# Fitting a nanobody to a YceI-like protein

A site that mixes exposed hydrocarbon with charged groups poses a double problem: a binder must cover the nonpolar atoms while leaving the charges with either water or a partner. Our target, a lipid/polyisoprenoid-binding YceI-like domain-containing protein from Bacteroidota, presents such a site to a 125-residue nanobody.

Target sequence: MKKIVMIALLSASAYGAMAQKYVTRTGRVSFFSTTPVENIEAVNNEAGAVLDSKTGDVVYQLAIKSFKFEKALMQEHFNENYMESDKYPKADFKGKITDISKVNFAKDGKYDVVSTGKMTIHGVTKDVTIPGTVTVKGNQAVMNSKFKIKPQDYKINIPKLVENKIAKEIEVTVNSILDKK

Starting nanobody: DVQLVESGGGSVQAGGSLRLSCAASGKTFSDYVYGWFRQAPGKEREGVAAGSPTVRKRYYADSVKGRFTVSLDNAENTVYLQMNSLKPEDTALYYCAAAAPLGPRPFDPKEYDYWGQGTQVTVSS

In silico complex, binder last:
């Protein structure tokens, strides 16, 4: 009798937990490749992100074709020759801010945090640890991070003709404003 | 290092057609981006059409969309510009140009490293 009622109450409580989420569909993710010969920047302003403020669970997902380049044919080569975006249309990160408990979402503030999880780029999944910050501003959580990736780690082929124009480590910057739901 | 030789220019009446060819040599054809540019007397050189042998998308100036088609033939190492429904304002010296990847802005001539000598197209009314 009591055990059946406890199970039903827990189910209702789990259903209400969605009120602890911060979300965006317009997250900003950019990357930079810097060499003496050429600097490359691409910006994606359509990244989706969900943060569970209680558990620290975090998901980012973006379409590769939403990256914008200043040079149009560079963008086409990025999609068709390097990222193969028809075959691998999305990149994602699925993980957890492992120290989320130090973030007080009821009060404005800035917190250094660490995320661990699985990064999938070009169909290749790797375990990663990513430092960043969470800034609480009223009903918003501002997520910032800067980290490096190596195209070779994700089986992205860089032709020899352009090896000197593309950095071996690409700097990724995440700047996303998530709204409380 | 890339040599580009245009051909197929000439005189035609308005409404006519011409096909320009650009033979590329000296380097691997499929490693480069190709563009067609034109320059009329007293005007700046302007981009007309562009593409790459390794991507599907083709770029066209608004003034030529639906009338001009750029194509690239890996087997012949040749870039073509099919020009239909020609107008007197299409009269110009037409240039083929090539750029190494990472791909250029399609119509910015400063981003193309190699240029042909040009072929004259004259469209009479």
């Amino acid at each position: 009798m009591k055990k059946i009622v406890m199970i039903a109450l827990l189910s209702a409580s789990a259903y209400g937990a969605m009120a602890q989420k911060y979300v965006t569909r317009t997250g900003r993710v950019s990357f930079f490749s810097t060499t003496p010969v050429e600097n490359i920047e691409a910006v994606n302003n359509e990244a989706g992100a969900v943060l569970d403020s209680k558990t620290g669970d975090v998901v980012y997902q973006l379409a590769i074709k939403s990256f914008k380049f200043e040079k149009a044919l560079m963008q086409e080569h990025f999609n068709e020759n390097y990222m193969e975006s028809d075959k691998y249309p999305k990149a994602d990160f699925k993980g957890k801010i492992t120290d989320i408990s130090k973030v007080n979402f009821a009060k404005d503030g800035k917190y250094d945090v660490v995320s661990t999880g699985k990064m999938t780029i070009h169909g290749v999944t790797k375990d990663v640890t990513i430092p960043g910050t969470v800034t609480v501003k009223g009903n918003q959580a501002v997520m910032n991070s800067k980290f490096k990736i190596k195209p070779q780690d994700y089986k992205i082929n860089i032709p020899k003709l352009v090896e000197n124009k593309i950095a071996k480590e690409i700097e990724v910057t995440v700047n996303s404003i998530l709204d409380k739901k | 290092d890339v040599q580009l030789v245009e051909s197929g220019g000439g005189s035609v009446q308005a409404g006519g057609s011409l096909r320009l060819s650009c033979a590329a040599s000296g380097k691997t054809f499929s490693d480069y981006v190709y563009g067609w540019f034109r320059q009329a007397p007293g005007k700046e050189r302007e981009g007309v059409a562009a593409g790459s042998p390794t991507v599907r998308k083709r770029y066209y100036a608004d003034s030529v969309k639906g009338r001009f088609t750029v194509s690239l033939d890996n087997a012949e190492n040749t870039v073509y510009l099919q020009m239909n429904s020609l107008k007197p304002e299409d009269t110009a010296l037409y240039y083929c140009a090539a750029a190494a990847p990472l791909g250029p802005r399609p119509f910015d001539p400063k981003e193309y490293d190699y240029w042909g000598q040009g072929t004259q197209v004259t469209v009479s009314s």

Numbering is sequential along each chain and follows no antibody scheme. The target's Ala72, Leu73, Met74 and His77 lie on a helical surface, flanked by Glu70, Lys71, Glu76 and Glu80. The nanobody approaches with its binding loops, CDR1, CDR2 and CDR3.

All structures here are computer models, and all binding effects are predicted from them rather than measured. Each design mutates the best nanobody so far, called the parent sequence.

## Around the target's Leu73

We begin with Pro104Asp in CDR3. The proline rests against the target's Leu73, and their backbones share a hydrogen bond. In predicted binding, the variant is severely impaired. The model cannot place it reliably, but a plausible cause is that aspartate brings charge to a nonpolar contact while loosening the loop.

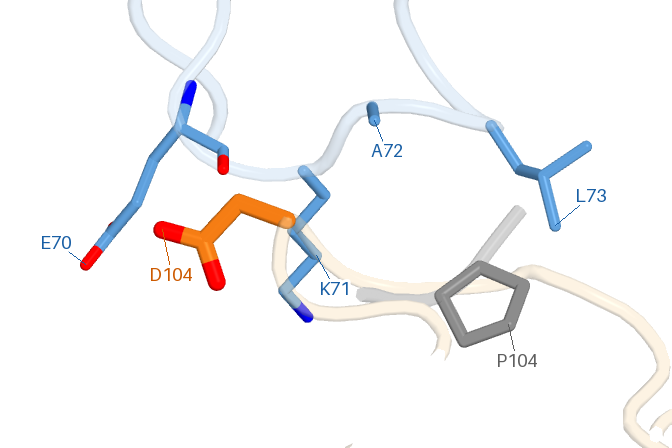
Pro104Asp overlaid on the parent's pose, with the old side chain gray, the new one orange, and target Glu70, Lys71, Ala72 and Leu73 blue. Throughout, dashed lines are the polar contacts of just the one model drawn; some don't hold up in repeat predictions, and the text doesn't count them.

The next design combines Val33Thr in CDR1 with Ala100Pro in CDR3. Val33 contacts target Leu73, while Ala100 only grazes target Lys165. With this pair, predicted binding goes up, and both mutations enter the parent sequence. The new residues make the same contacts as the old, which leaves the gain unexplained. Proline may stiffen CDR3, or threonine may suit a partly exposed position, but neither can be credited separately.

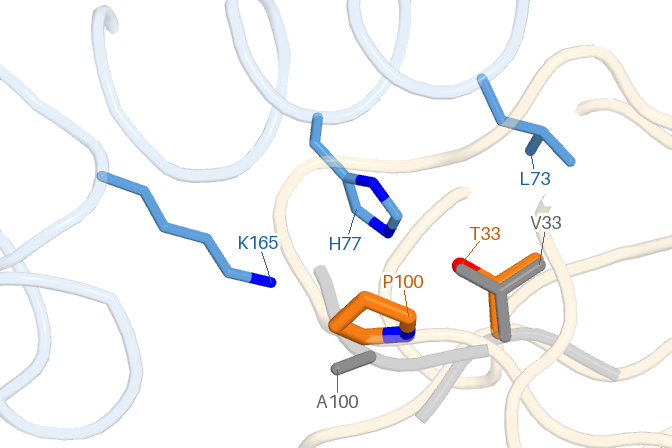
Val33Thr and Ala100Pro with target Leu73, His77 and Lys165.

Tyr59Leu replaces a CDR2 ring that lies against target Ala72 and Leu73. The variant behaves in the model as a badly compromised binder. Leu59 keeps Leu73 but loses Ala72. Elsewhere, the binder's Ser52 loses its packing against target His77, and Pro104 loses both its packing and its hydrogen bond with Leu73. The shorter, branched side chain probably cannot seat the loops as a flat ring does.

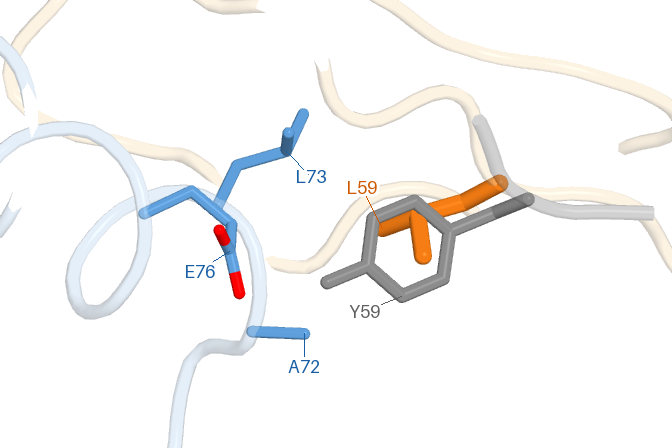
Tyr59Leu with target Ala72, Leu73 and Glu76.

## The polar side of the helical surface

Now Tyr59Leu is paired with Thr54Ala, also in CDR2. Tyr59 covers target Ala72 and Leu73, and Thr54 hydrogen-bonds to target Asn81. What follows for predicted binding is a large impairment, and no dependable complex emerges. Alanine lacks threonine's hydroxyl, but Tyr59Leu is damaging by itself, so the cost of Thr54Ala remains unknown.

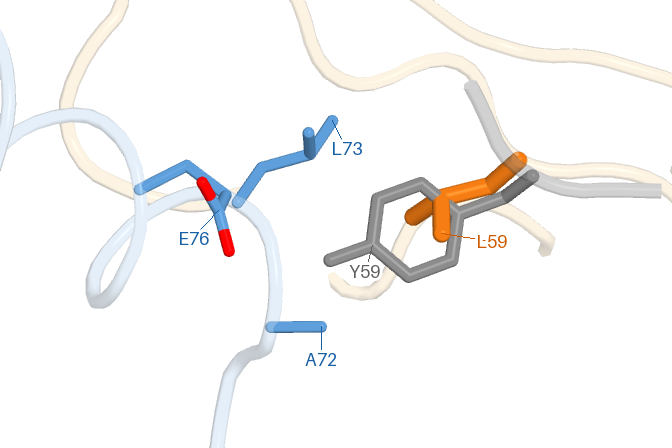
Tyr59Leu in the double mutant, with target Ala72, Leu73 and Glu76.

Lys57Tyr changes a CDR2 residue that leans on target Glu76. As far as computed binding goes, this variant is greatly impaired, and its placement is uncertain. A flexible, positive side chain presumably suits the target's Glu76 and Glu80 better than a bulky neutral ring, even without a salt bridge.

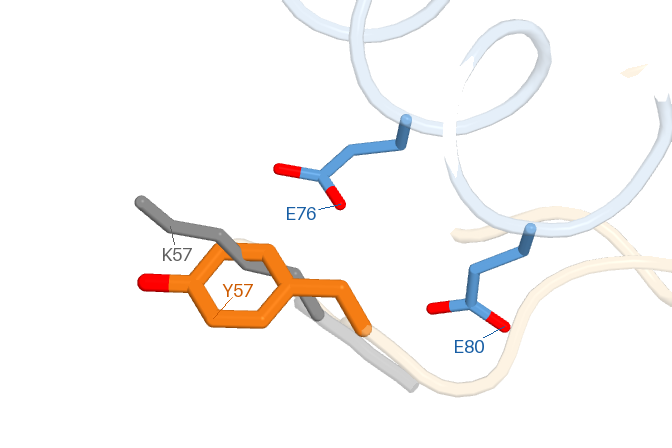
Lys57Tyr with target Glu76 and Glu80.

## The rim of the site

Arg56Asn in CDR2 comes together with Pro101Phe in CDR3. Arg56 forms salt bridges with target Glu80 and Asp86, holds Glu80 through packing and a backbone hydrogen bond, and sits near the target's like-charged Lys65. Pro101 touches target Leu161 and Val162 and makes a backbone hydrogen bond to His77. Here predicted binding goes down sharply, leaving no trustworthy geometry. Either the loss of positive charge or the exchange of a compact proline for a large aromatic group could be responsible.

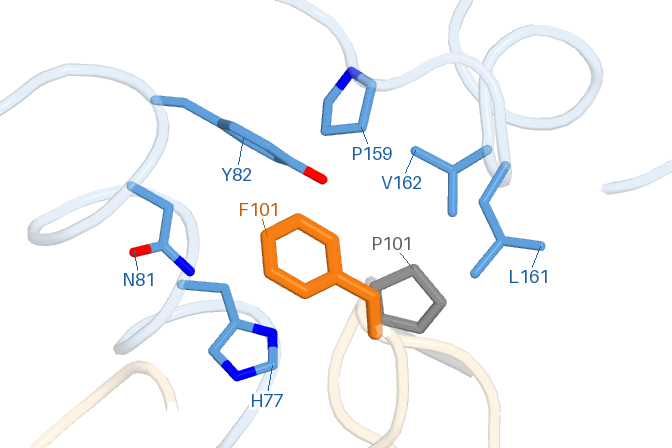
Pro101Phe with target His77, Asn81, Tyr82, Pro159, Leu161 and Val162.

Arg105Glu and Pro106Gly alter neighbors in CDR3. Arg105 lies along target Glu70 and Lys71, pairing with the former's charge, while Pro106 contacts target Ala72 and Leu73. The variant is modelled as a heavily compromised binder whose contacts cannot be assigned. Glutamate may repel Glu70, and glycine may give up both packing and rigidity.

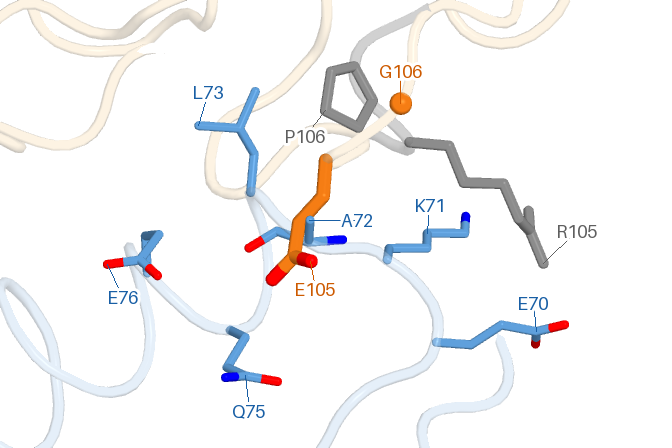
Arg105Glu and Pro106Gly overlaid on the parent's pose, with target Glu70, Lys71, Ala72 and Leu73.

Glu111Leu replaces a CDR3 residue that rests against target Lys71 and forms a salt bridge with it. The predicted consequence is a major impairment of binding. No clear arrangement is found, though a purely nonpolar side chain is probably a poor neighbor for the lysine's charge.

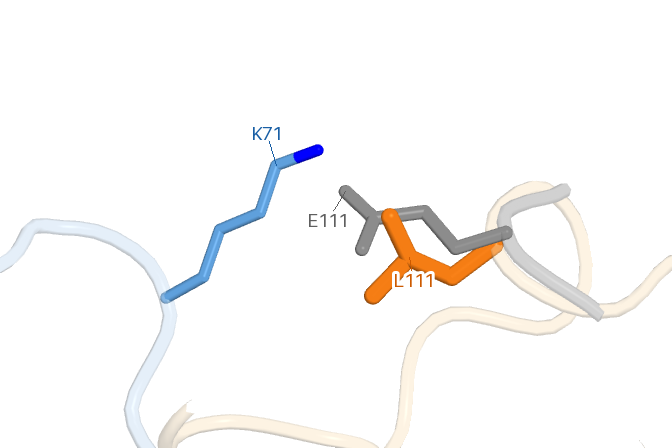
Glu111Leu overlaid on the parent's pose, with target Lys71.

## Against the helical face

Val55Pro changes a CDR2 residue nestled among target Glu76, His77 and Glu80. In terms of expected binding, the variant is strongly impaired, and the model does not settle on a complex. Proline restricts the backbone and removes its amide hydrogen, so it may distort this turn.

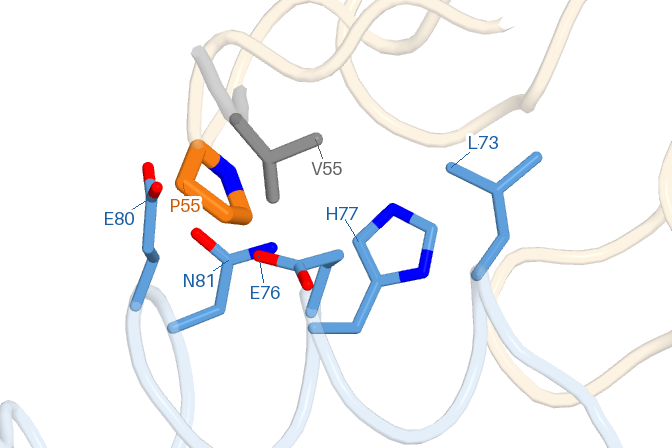
Val55Pro overlaid on the parent's pose, with target Leu73, Glu76, His77, Glu80 and Asn81.

Tyr59Phe removes the hydroxyl from the ring covering target Ala72 and Leu73. Predicted binding rises, and Phe59 joins Thr33 and Pro100 in the parent sequence. The ring keeps its partners and now also touches target Glu76. Tyrosine hydrogen-bonds to Glu76 in the starting model, but not once Thr33 and Pro100 are present. Together with the leucine result, this suggests that the ring does the useful work and that an unpaired hydroxyl is a burden.

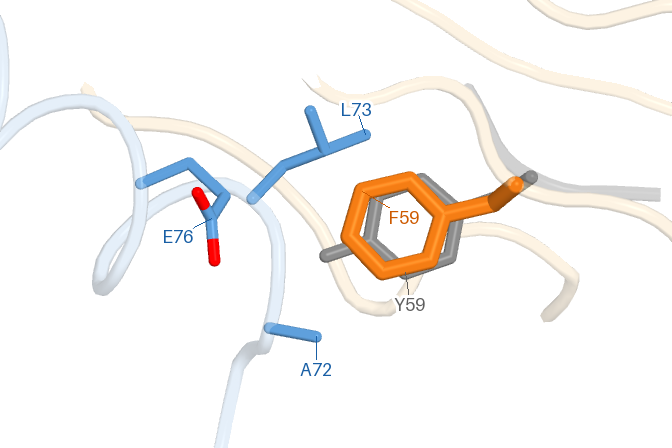
Tyr59Phe with target Ala72, Leu73 and Glu76.

Consider Ser52Met in CDR2 with Pro104Asn in CDR3. Ser52 touches and hydrogen-bonds to target His77, and Pro104 holds target Leu73 through packing and a backbone hydrogen bond. This variant comes out as a far weaker predicted binder, without a reliable orientation. Methionine may crowd the histidine, and asparagine, like aspartate earlier, may be a poor substitute for the proline ring. We cannot separate the two effects.

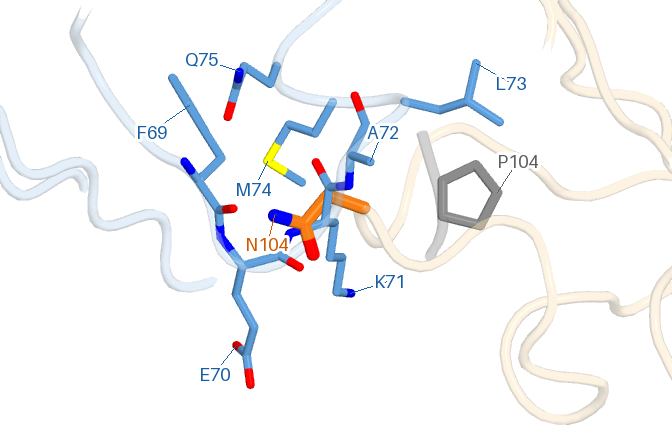
Pro104Asn overlaid on the parent's pose, with target residues Phe69 through Gln75.

Ser52Gly is combined with Gly103Glu. The serine is the partner of target His77, while Gly103 in CDR3 skims target Lys71, Leu73, Met74 and His77. The result is a steep loss of predicted binding, and the new contacts are uncertain. Removing the serine hydroxyl may matter, or there may be no room for glutamate where the loop passes the helix.

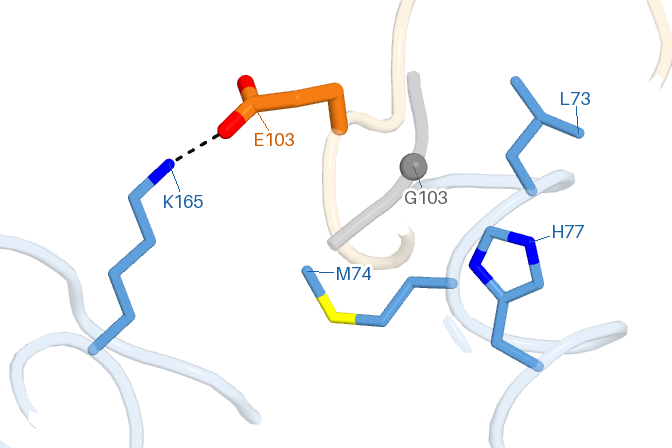
Gly103Glu with target Leu73, Met74, His77 and Lys165.

## The acidic residues of CDR3

Glu111Asp shortens the side chain that pairs with target Lys71. For predicted binding, the variant is essentially unchanged, and the parent sequence keeps glutamate. Asp111 only brushes the lysine, and the binder's Arg105 no longer sits close to that like charge. The salt bridge therefore seems dispensable, and the leucine result may instead reflect a need for negative charge or polarity.

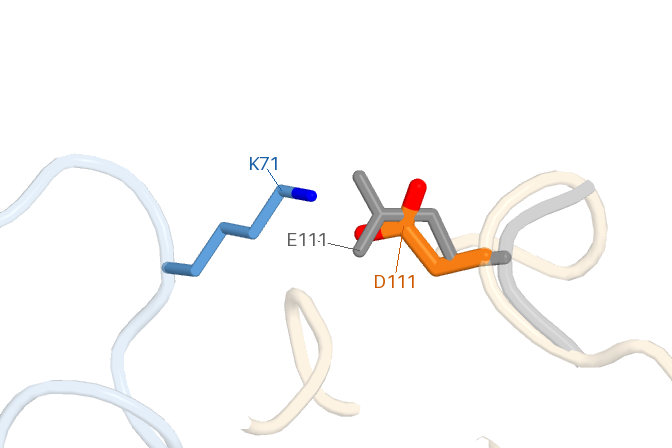
Glu111Asp with target Lys71.

Asp108Glu lengthens a CDR3 residue that has no persistent contact with the target. Computed binding stays about level, so the mutation is not kept. Glu108 also finds no lasting partner. Elsewhere, the binder's Leu102 trades target Ile40 for Lys165, Pro101 loses a backbone hydrogen bond to Lys165, and Glu111 loses its salt bridge to target Lys71. These contacts can apparently shift at little net cost.

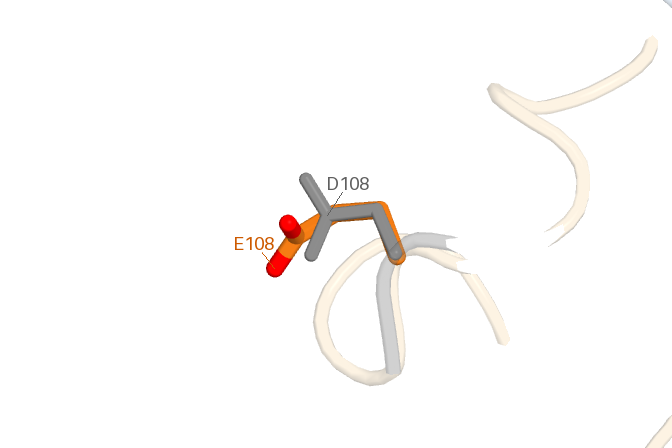
Asp108Glu, with no target residue near enough to be drawn.

## The ring and hydroxyls of CDR2, and CDR3's arginine

Phe59His is paired with Arg105Lys. Phe59 covers target Ala72, Leu73 and Glu76, while Arg105 touches target Lys71 and forms a salt bridge with Glu70. The variant is predicted to be a seriously compromised binder, and its interface is unresolved. Both swaps look conservative, but histidine is smaller and more polar than phenylalanine, and lysine lacks arginine's broad guanidinium group. Either difference could matter.

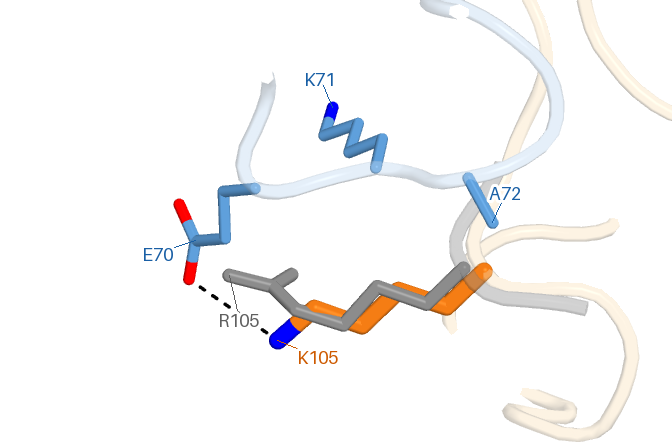
Arg105Lys with target Glu70, Lys71 and Ala72.

Ser52Asp and Thr54Ile replace the residues that hydrogen-bond to target His77 and Asn81, respectively. What follows is a large drop in expected binding, with no convincing docked structure. Isoleucine's side chain cannot hydrogen-bond, and aspartate may be unwelcome near the target's glutamates, though neither is tested alone.

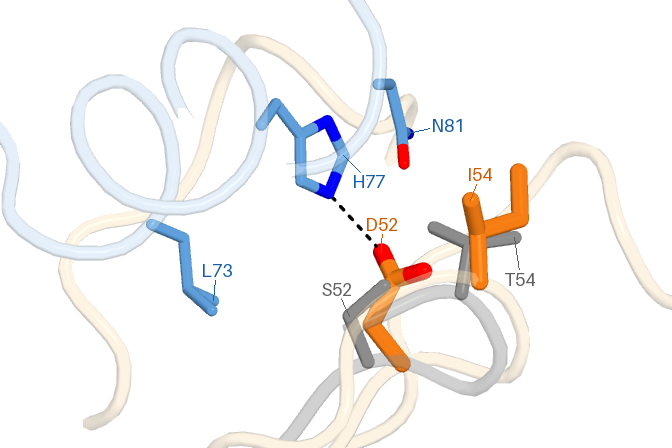
Ser52Asp and Thr54Ile with target Leu73, His77 and Asn81.

## The whole interface

The best design overall carries Val33Thr, Tyr59Phe and Ala100Pro. It is predicted to bind far better than the starting nanobody, and its interface is modelled with confidence.

Final sequence: DVQLVESGGGSVQAGGSLRLSCAASGKTFSDYTYGWFRQAPGKEREGVAAGSPTVRKRFYADSVKGRFTVSLDNAENTVYLQMNSLKPEDTALYYCAAAPPLGPRPFDPKEYDYWGQGTQVTVSS

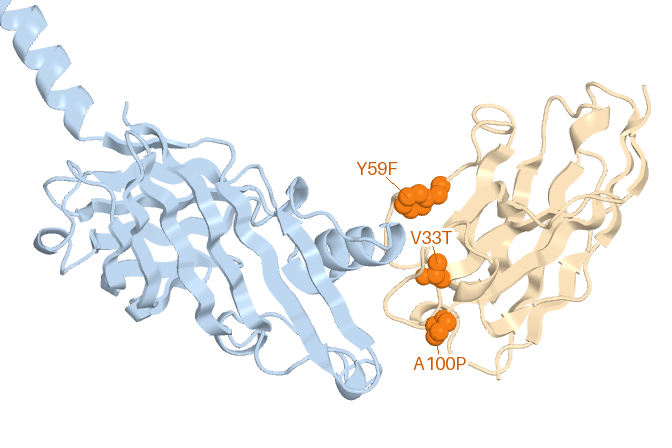
The final complex, with the target pale blue, the binder pale orange, and side chains that differ from the start as orange spheres.

The predictions favor a binder that surrounds the target's Ala72 and Leu73 with rings: phenylalanine at position 59 and prolines at 104 and 106. Thr33 and Pro100 are favored as a pair. The binder's Pro101 and Leu102 extend the nonpolar contact toward target Val162 and its neighbors, although Leu102 is never varied.

Around that core, the favored binder keeps small hydroxyl side chains at 52 and 54 for target His77 and Asn81, valine at 55 and glycine at 103. Its Arg56, Lys57 and Arg105 face the target's acidic groups, and either glutamate or aspartate serves at 111. The evidence for positions 52, 54, 56, 101, 103, 105 and 106 comes from paired mutations and is less certain.

The clearest changes to avoid, according to the predictions, are leucine at 59 or 111, aspartate at 104, tyrosine at 57 and proline at 55.